# Reviewing a minibinder against a TIGR02453 family protein

The target is a TIGR02453 family protein from Rhodobacterales, possibly a single domain of it.

Target sequence: MSDGFDTLITRANAFFTDLRANNTRDFYEAHKAAYTTDIKKPAELLADLFAEDLAKRTGKAHKPKLFRIHRDVRFSKDKTPYNTHLHLMWSRPGLGPTWFFGSSSDYLILGMGIMGLEKDGLTAYRQMVDRQGDNLSDAIEASGAQISDWGPDPLKRVPKPYDQDHPQAELLRRKALALSTDLPAGWEGDGLLKTLNKMIPALLPTWKVLDETFPG

The starting design is a helical minibinder of 94 residues: GDDDDDDWPELIERLLRLAEEDPEEFRRRIRRMSFSNAIMALLLVLRRLLRRKSGGKKGKEDDVVEEMDWNMGLGEDEDTDIEALVEQVLRERQ

The two are predicted to dock like this:
């Protein structure tokens, strides 16, 4: 039996395909009720339920969020007013590791990591990599997930006070660390929420290292 | 050059000072950065300025910055208007 979210991605993709072809206020206002009923409310329920599951698996509360459909066009050369993706996030206080779900025509992923490091947060990250970077690297490898190559460019050189030949030089040069992985083929047979839950164990060892560094 | 090797925290603090003290040099510095670094630096500076105005409280503009941060990893930042972000930062410093 499916978990009740098995058609959400199909419905979202269909809606966003139509919106992408006619990304205007008139189109959105004409279809807003359908978006709210068929995509937004089910996605918010999915986010709430997965937050509960993350709390059970991690022992820590996570705050669910559905990303807004309205684009902030002030900062975009493309002035189309609406996003054409379904993005969810589950955040922790402060710099605590965040979980991310992304769905669009090109991707269907679950990810987890830390972003926006600066000042003391970046110092703490680097101290953790210096102290237990081998454990972090092993956890990432065992997860089978990919380290995101998105976001700010890594530093060209290893930052002071660490040596340029540090065993974890690559991790030390990063300004953020996020892992992502595709939903497995055949996920539709299990259902979306069940599949996301089955993906937690692979990411959990890395999450624990990050959580020890940024407990919230 | 030395500017290319600046550590991230020092760069962000320098950009904050330039936004307040020398807006034209702020613009020039941003234009020399890579696209991804410019976006992230501007988002970090903008968040710092917005938090100063709100007494440290998270507001609606913090949600925009957060979503842009996470969207970068999915290629959703390719159409970002760097100059518009620069002008927003310069407005917020007032």
């Amino acid at each position: 039996m499916s978990d009740g979210f098995d058609t959400l991605i199909t419905r979202a993709n269909a809606f966003f395909t139509d919106l992408r072809a006619n990304n205007t206020r008139d189109f959105y206002e004409a279809h807003k009720a359908a978006y709210t009923t068929d995509i937004k409310k089910p996605a918010e329920l999915l986010a709430d339920l997965f937050a509960e599951d993350l709390a059970k698996r991690t022992g820590k509360a996570h705050k669910p969020k559905l990303f807004r459909i309205h684009r902030d066009v002030r900062f975009s050369k493309d002035k189309t007013p609406y996003n054409t993706h379904l993005h969810l996030m589950w955040s922790r206080p402060g710099l605590g590791p965040t979980w991310f779900f992304g769905s669009s025509s090109d991707y269907l992923i679950l990810g987890m990591g830390i972003m926006g490091l600066e000042k003391d947060g970046l110092t703490a990250y680097r101290q953790m990599v210096d102290r237990q970077g081998d454990n972090l690297s092993d956890a990432i490898e065992a997860s089978g997930a990919q380290i995101s190559d998105w976001g700010p460019d890594p530093l060209k050189r290893v930052p002071k006070p660490y040596d340029q030949d540090h065993p974890q030089a690559e991790l030390l040069r990063r300004k953020a660390l996020a892992l992502s992985t595709d939903l497995p083929a055949g996920w539709e047979g299990d259902g979306l929420l069940k599949t996301l839950n089955k993906m937690i164990p692979a990411l959990l060892p890395t999450w624990k290292v990050l959580d020890e560094t940024f407990p919230g | 050059g030395d500017d290319d090797d600046d550590d991230w925290p020092e760069l962000i603090e320098r950009l904050l000072r330039l936004a307040e003290e020398d807006p034209e040099e702020f613009r020039r510095r941003i234009r020399r950065m890579s696209f991804s670094n410019a976006i992230m630096a501007l988002l970090l500076v903008l968040r710092r300025l917005l938090r100063r105005k709100s007494g440290g409280k998270k507001g609606k503009e913090d949600d925009v910055v957060e979503e842009m941060d996470w969207n970068m990893g999915l290629g959703e930042d390719e159409d970002t208007d760097i100059e518009a972000l620069v002008e927003q930062v310069l407005r917020e410093r007032q």

The target site combines strand residues, including H87, M89, F100 and I109, with loops bearing F67, F75, M115 and W150. Charged side chains such as K65, R68, E118 and D153 also line it.

Every structure described here, and every gain, loss or tie in binding, is a computational estimate rather than a measurement. Each mutant is built on the best design so far, the incumbent, and compared with it.

## D63Q and T80I

Binder D63, in helix 4, forms a salt bridge with target K65, while the binder's loop residue T80 grazes target F75, S76 and K77. Judged against the incumbent, the mutant's predicted hold is neither firmer nor looser, and neither replacement is kept. Q63 only brushes target K65, and I80 stays marginal. The salt bridge appears dispensable, at least in this pairing.

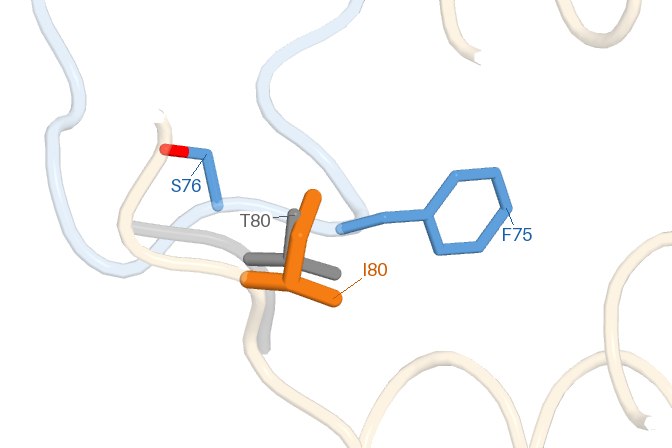
T80I beside target F75 and S76, with the old side chain in gray, the new one in orange and target residues in blue. These views use one predicted model apiece and draw its polar contacts as dashes; a bond that most other predictions lack is treated as absent in the text.

## E78R

Binder E78 sits in a loop and makes no lasting contact with the target. The mutant's computed affinity comes out about even with the incumbent's, so the starting design stays. R78 finds no steady partner either, which may explain why reversing the charge does so little here.

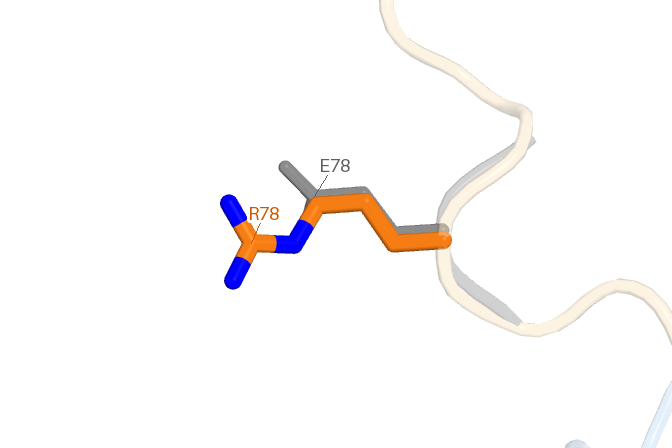
E78R, with no target residue near enough to draw.

## W70N and Q88M

Binder W70, in helix 4, nestles among target F67, M89, T98, F100 and M115, and binder Q88, in helix 5, rests against target F75. In this mutant, the modelled hold is far weaker, and both replacements are dropped. The binder cannot be placed reliably, so its new contacts are unknown. Swapping a large indole for a small polar amide in a hydrophobic pocket is the likeliest cause, although Q88M may contribute.

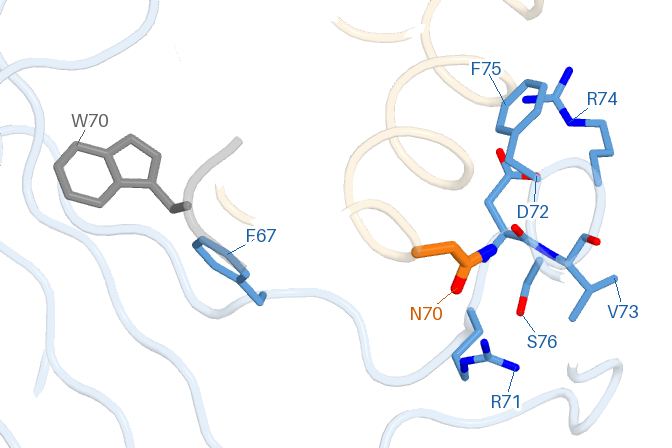
W70N, overlaid on the incumbent's pose, with target F67 and R71 through S76.

## S36L and E67S

Binder S36, in helix 3, skims target G151, P152 and D153. Binder E67, in helix 4, lies against target K65 and F67 and forms salt bridges with K65 and R68. With both replacements made, the binder is expected to bind far worse, so the incumbent stands. No trustworthy arrangement of the complex emerges. Serine cannot supply glutamate's charge or reach, and leucine may crowd the target loop, but their effects cannot be separated.

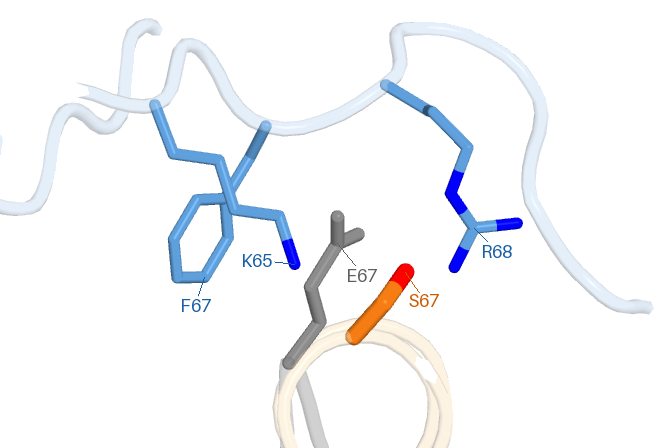
E67S, overlaid on the incumbent's pose, with target K65, F67 and R68.

## D77G and E78R

Neither D77 nor E78, neighbors in a binder loop, engages the target steadily. Replacing both seems to enhance predicted affinity, and this mutant becomes the incumbent. G77 and R78 also lack stable partners, so local contacts do not explain the gain. Since E78R alone ties, D77G probably matters, by itself or with the arginine. Glycine may let the loop relax, or the pair may ease repulsion within an acidic stretch of the binder.

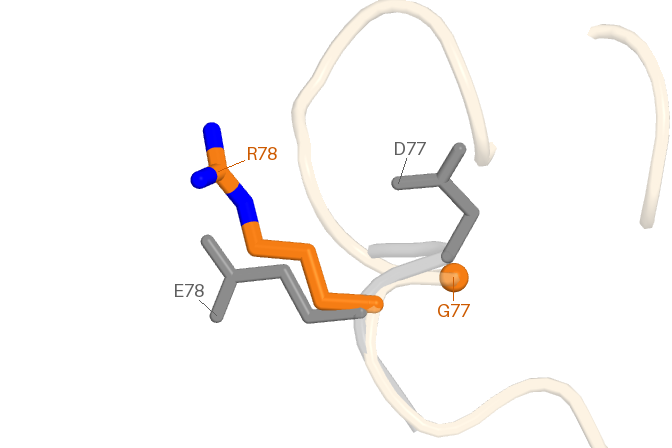
E78R and D77G, with no target residue near enough to draw.

## M68R

Binder M68, in helix 4, leans on target F75. The computed effect of M68R on binding is unfavorable, and methionine stays. R68 still meets target F75 and adds hydrogen bonds to its backbone and to target S76. Those bonds may not repay the cost of partly burying a charge.

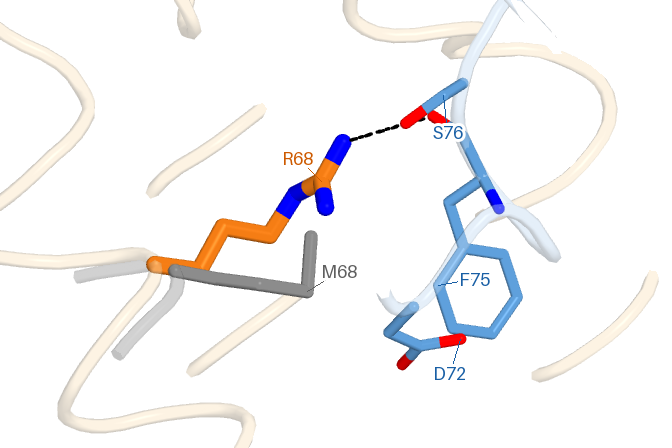
M68R with target D72, F75 and S76.

## S34K and L74P

Binder S34, in a loop, hydrogen-bonds to target D153. Binder L74, in helix 4, fits against target H87, F100, Y107, I109 and W150. Relative to the incumbent, the mutant's predicted hold is looser, and it is set aside. K34 loses the hydrogen bond and brings a positive charge near target K156. P74 loses touch with target H87 and may distort its own helix. Either replacement could account for the decline.

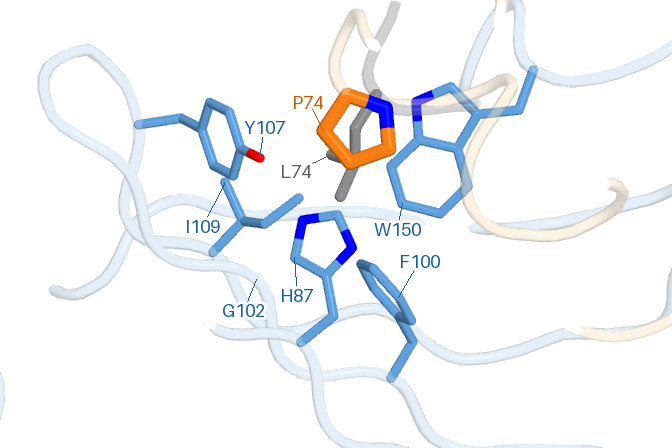
L74P with target H87, F100, G102, Y107, I109 and W150.

## S36N

Binder S36 has only glancing contact with target G151, P152 and D153. The mutant's modelled affinity comes out level with the incumbent's, and serine is retained. N36 makes a hydrogen bond to the backbone of target G151, perhaps merely taking the place of a bond to water.

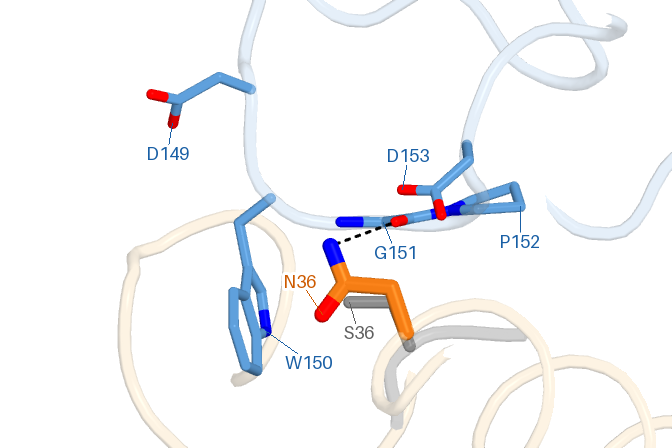
S36N beside target D149 through D153.

## D69I

Binder D69, in helix 4, scarcely reaches target M115. In the D69I mutant, the predicted hold is far stronger, making it the new incumbent. I69 settles against target M115. Elsewhere, binder F35 and S36 now meet target W150, and S36 hydrogen-bonds to target D153. A hydrophobic side chain plausibly suits methionine much better than a carboxylate does, and it may help seat helix 3 as well.

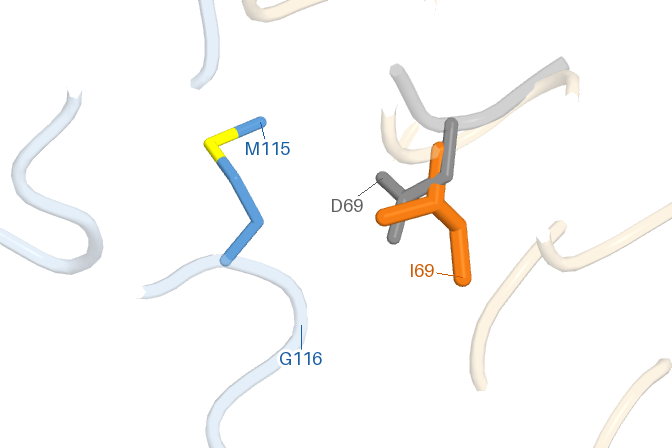
D69I with target M115 and G116.

## R78E

In the current incumbent, binder R78 lies against target W150. If the original glutamate is restored, the binder is expected to bind worse, so arginine stays. E78 has no persistent contact, and binder F35 and S36 come away from target W150. Arginine can interact favorably with an aromatic ring, but the earlier tie for E78R suggests that its value depends on G77, I69 or both.

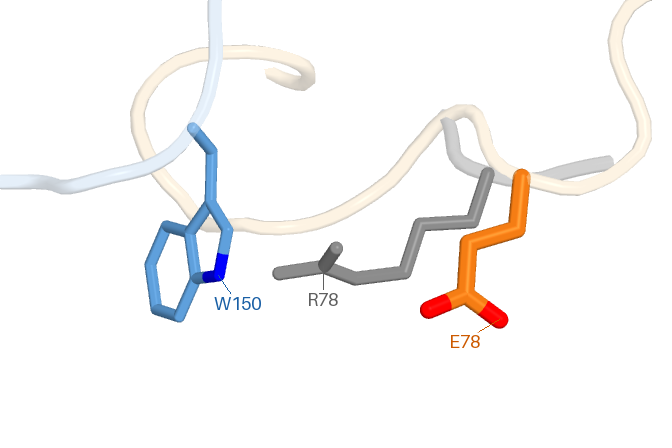
R78E with target W150.

## F35H

Binder F35, in helix 3, rests on target W150. F35H seems to leave computed affinity intact and is not adopted. H35 keeps the same contact, suggesting that either flat ring serves here.

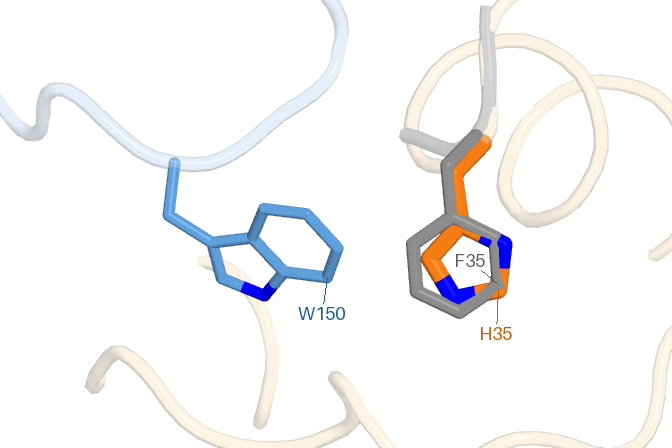
F35H with target W150.

## S36W

Binder S36 now touches target W150 and hydrogen-bonds to the backbone and side chain of target D153. The predicted effect of S36W is unfavorable, and the incumbent stands. W36 gives up these interactions to lie against target G151, while binder F35 and I39 lose target W150. Given that asparagine is tolerated in an earlier incumbent, the bulk of tryptophan probably disturbs the fit of helix 3.

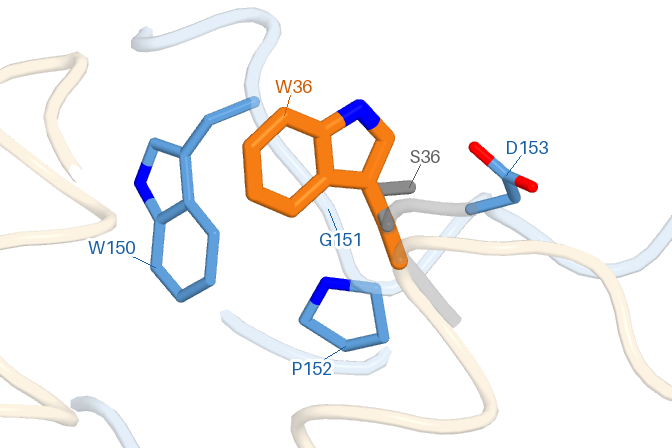
S36W with target W150, G151, P152 and D153.

## L74Y and E76Q

Binder L74 contacts target H87, F100 and I109. Binder E76, in the following loop, touches target H85 and hydrogen-bonds to target Y107 and, through its own backbone, W150. Against the incumbent, the modelled hold is about as firm, and neither replacement is kept.

Y74 trades target I109 for F67, F101 and G102, and hydrogen-bonds to the backbone of target L88 and F101. The cost of burying its hydroxyl may offset these additions. Q76 preserves glutamate's contacts, which apparently need no charge.

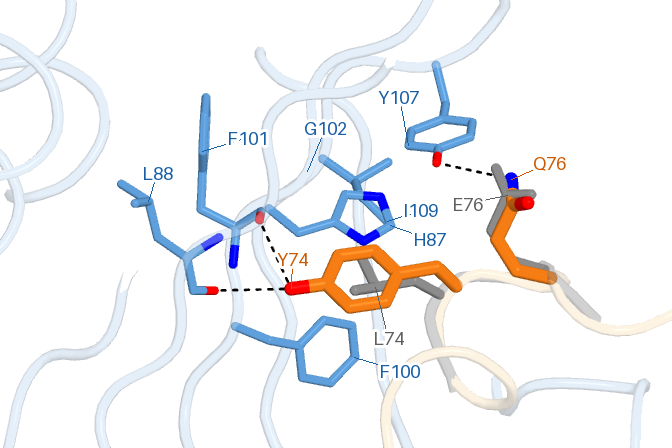
L74Y and E76Q with target H87, L88, F100, F101, G102, Y107 and I109.

## K60N and Q88H

Binder K60, in helix 4, just brushes target R68, and binder Q88 sits against target F75. The mutant's predicted affinity comes out about even, leaving the incumbent in place. N60 gains a hydrogen bond to target R68 and H88 stays on target F75, though binder A84 slips off that ring. These small changes may cancel or simply matter little.

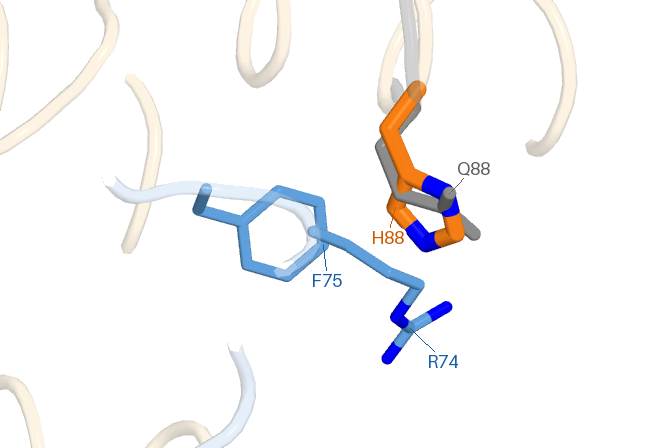
Q88H with target R74 and F75.

## R48Q and K60E

Binder R48, in helix 3, forms a salt bridge with target E118, while binder K60 is at the fringe of target R68. In this mutant, the computed hold is essentially unchanged, and the pair is not carried forward. Q48 hydrogen-bonds to target E118, which may stand in for the salt bridge. E60 finds no steady partner, despite a charge that complements target R68.

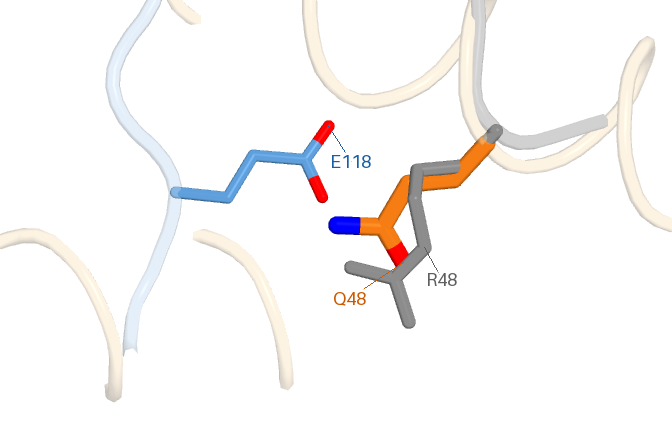
R48Q with target E118.

## I69T and L74H

Binder I69 presses against target M115, and binder L74 against target H87, F100 and I109. With both replaced, the binder is predicted to bind worse, so the incumbent remains. T69 and H74 keep those partners, and H74 adds target Y107, but binder F35 and S36 lose target W150. Greater polarity on largely hydrophobic surfaces is a plausible cause, though neither replacement is tested alone.

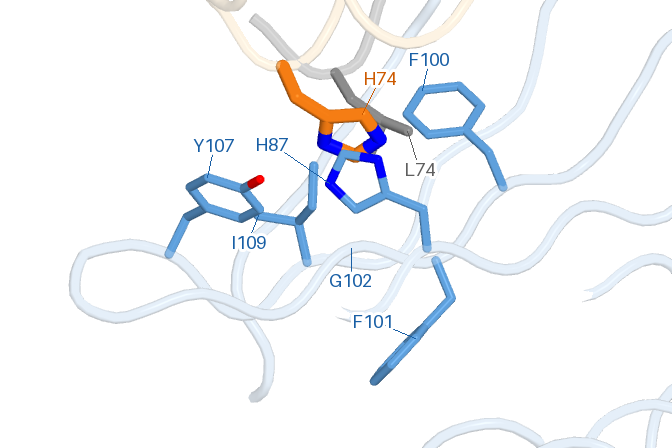
L74H with target H87, F100, F101, G102, Y107 and I109.

## The design with D69I, D77G and E78R

The best design overall carries D69I, D77G and E78R. It is predicted to bind far better than the starting design, and its interface is modelled with confidence.

Final sequence: GDDDDDDWPELIERLLRLAEEDPEEFRRRIRRMSFSNAIMALLLVLRRLLRRKSGGKKGKEDDVVEEMIWNMGLGEGRDTDIEALVEQVLRERQ

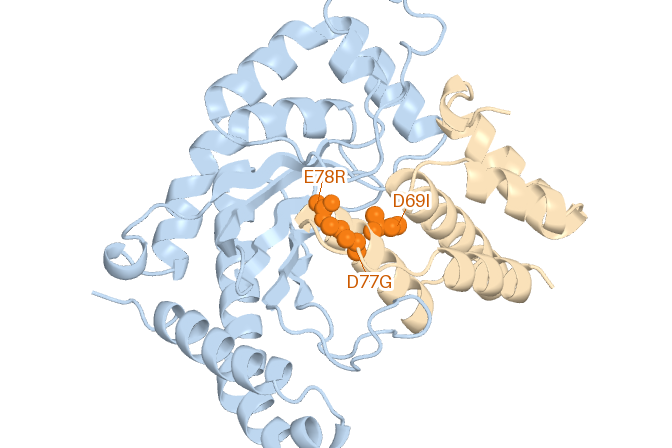
The whole final complex, with the target in pale blue, the binder in pale orange and the side chains that differ from the start as orange spheres.

## What this target wants from a binder

The predictions favor a hydrophobic face on binder helix 4. Isoleucine at 69, against target M115, has the clearest support. W70 fills the neighboring pocket and E67 pairs with target K65 and R68; both look important, though the evidence comes from double mutants. Position 68 prefers methionine to arginine beside target F75. Position 74 accepts leucine or, alongside E76Q, tyrosine, whereas the pairs containing proline or histidine there fare worse.

Around target W150 and D153, the models favor a ring at binder position 35, a small polar residue at 36, and arginine at 78 once G77 and I69 are present. Binder positions 48, 60, 63, 76, 80 and 88 tolerate the paired replacements tried.

The predictions argue against bulk at binder position 36 and against putting charge beside the target's hydrophobic side chains at 68 or 69. Extra hydrogen bonds do not reliably raise predicted affinity, and matching nonpolar surfaces appears to be the more productive course.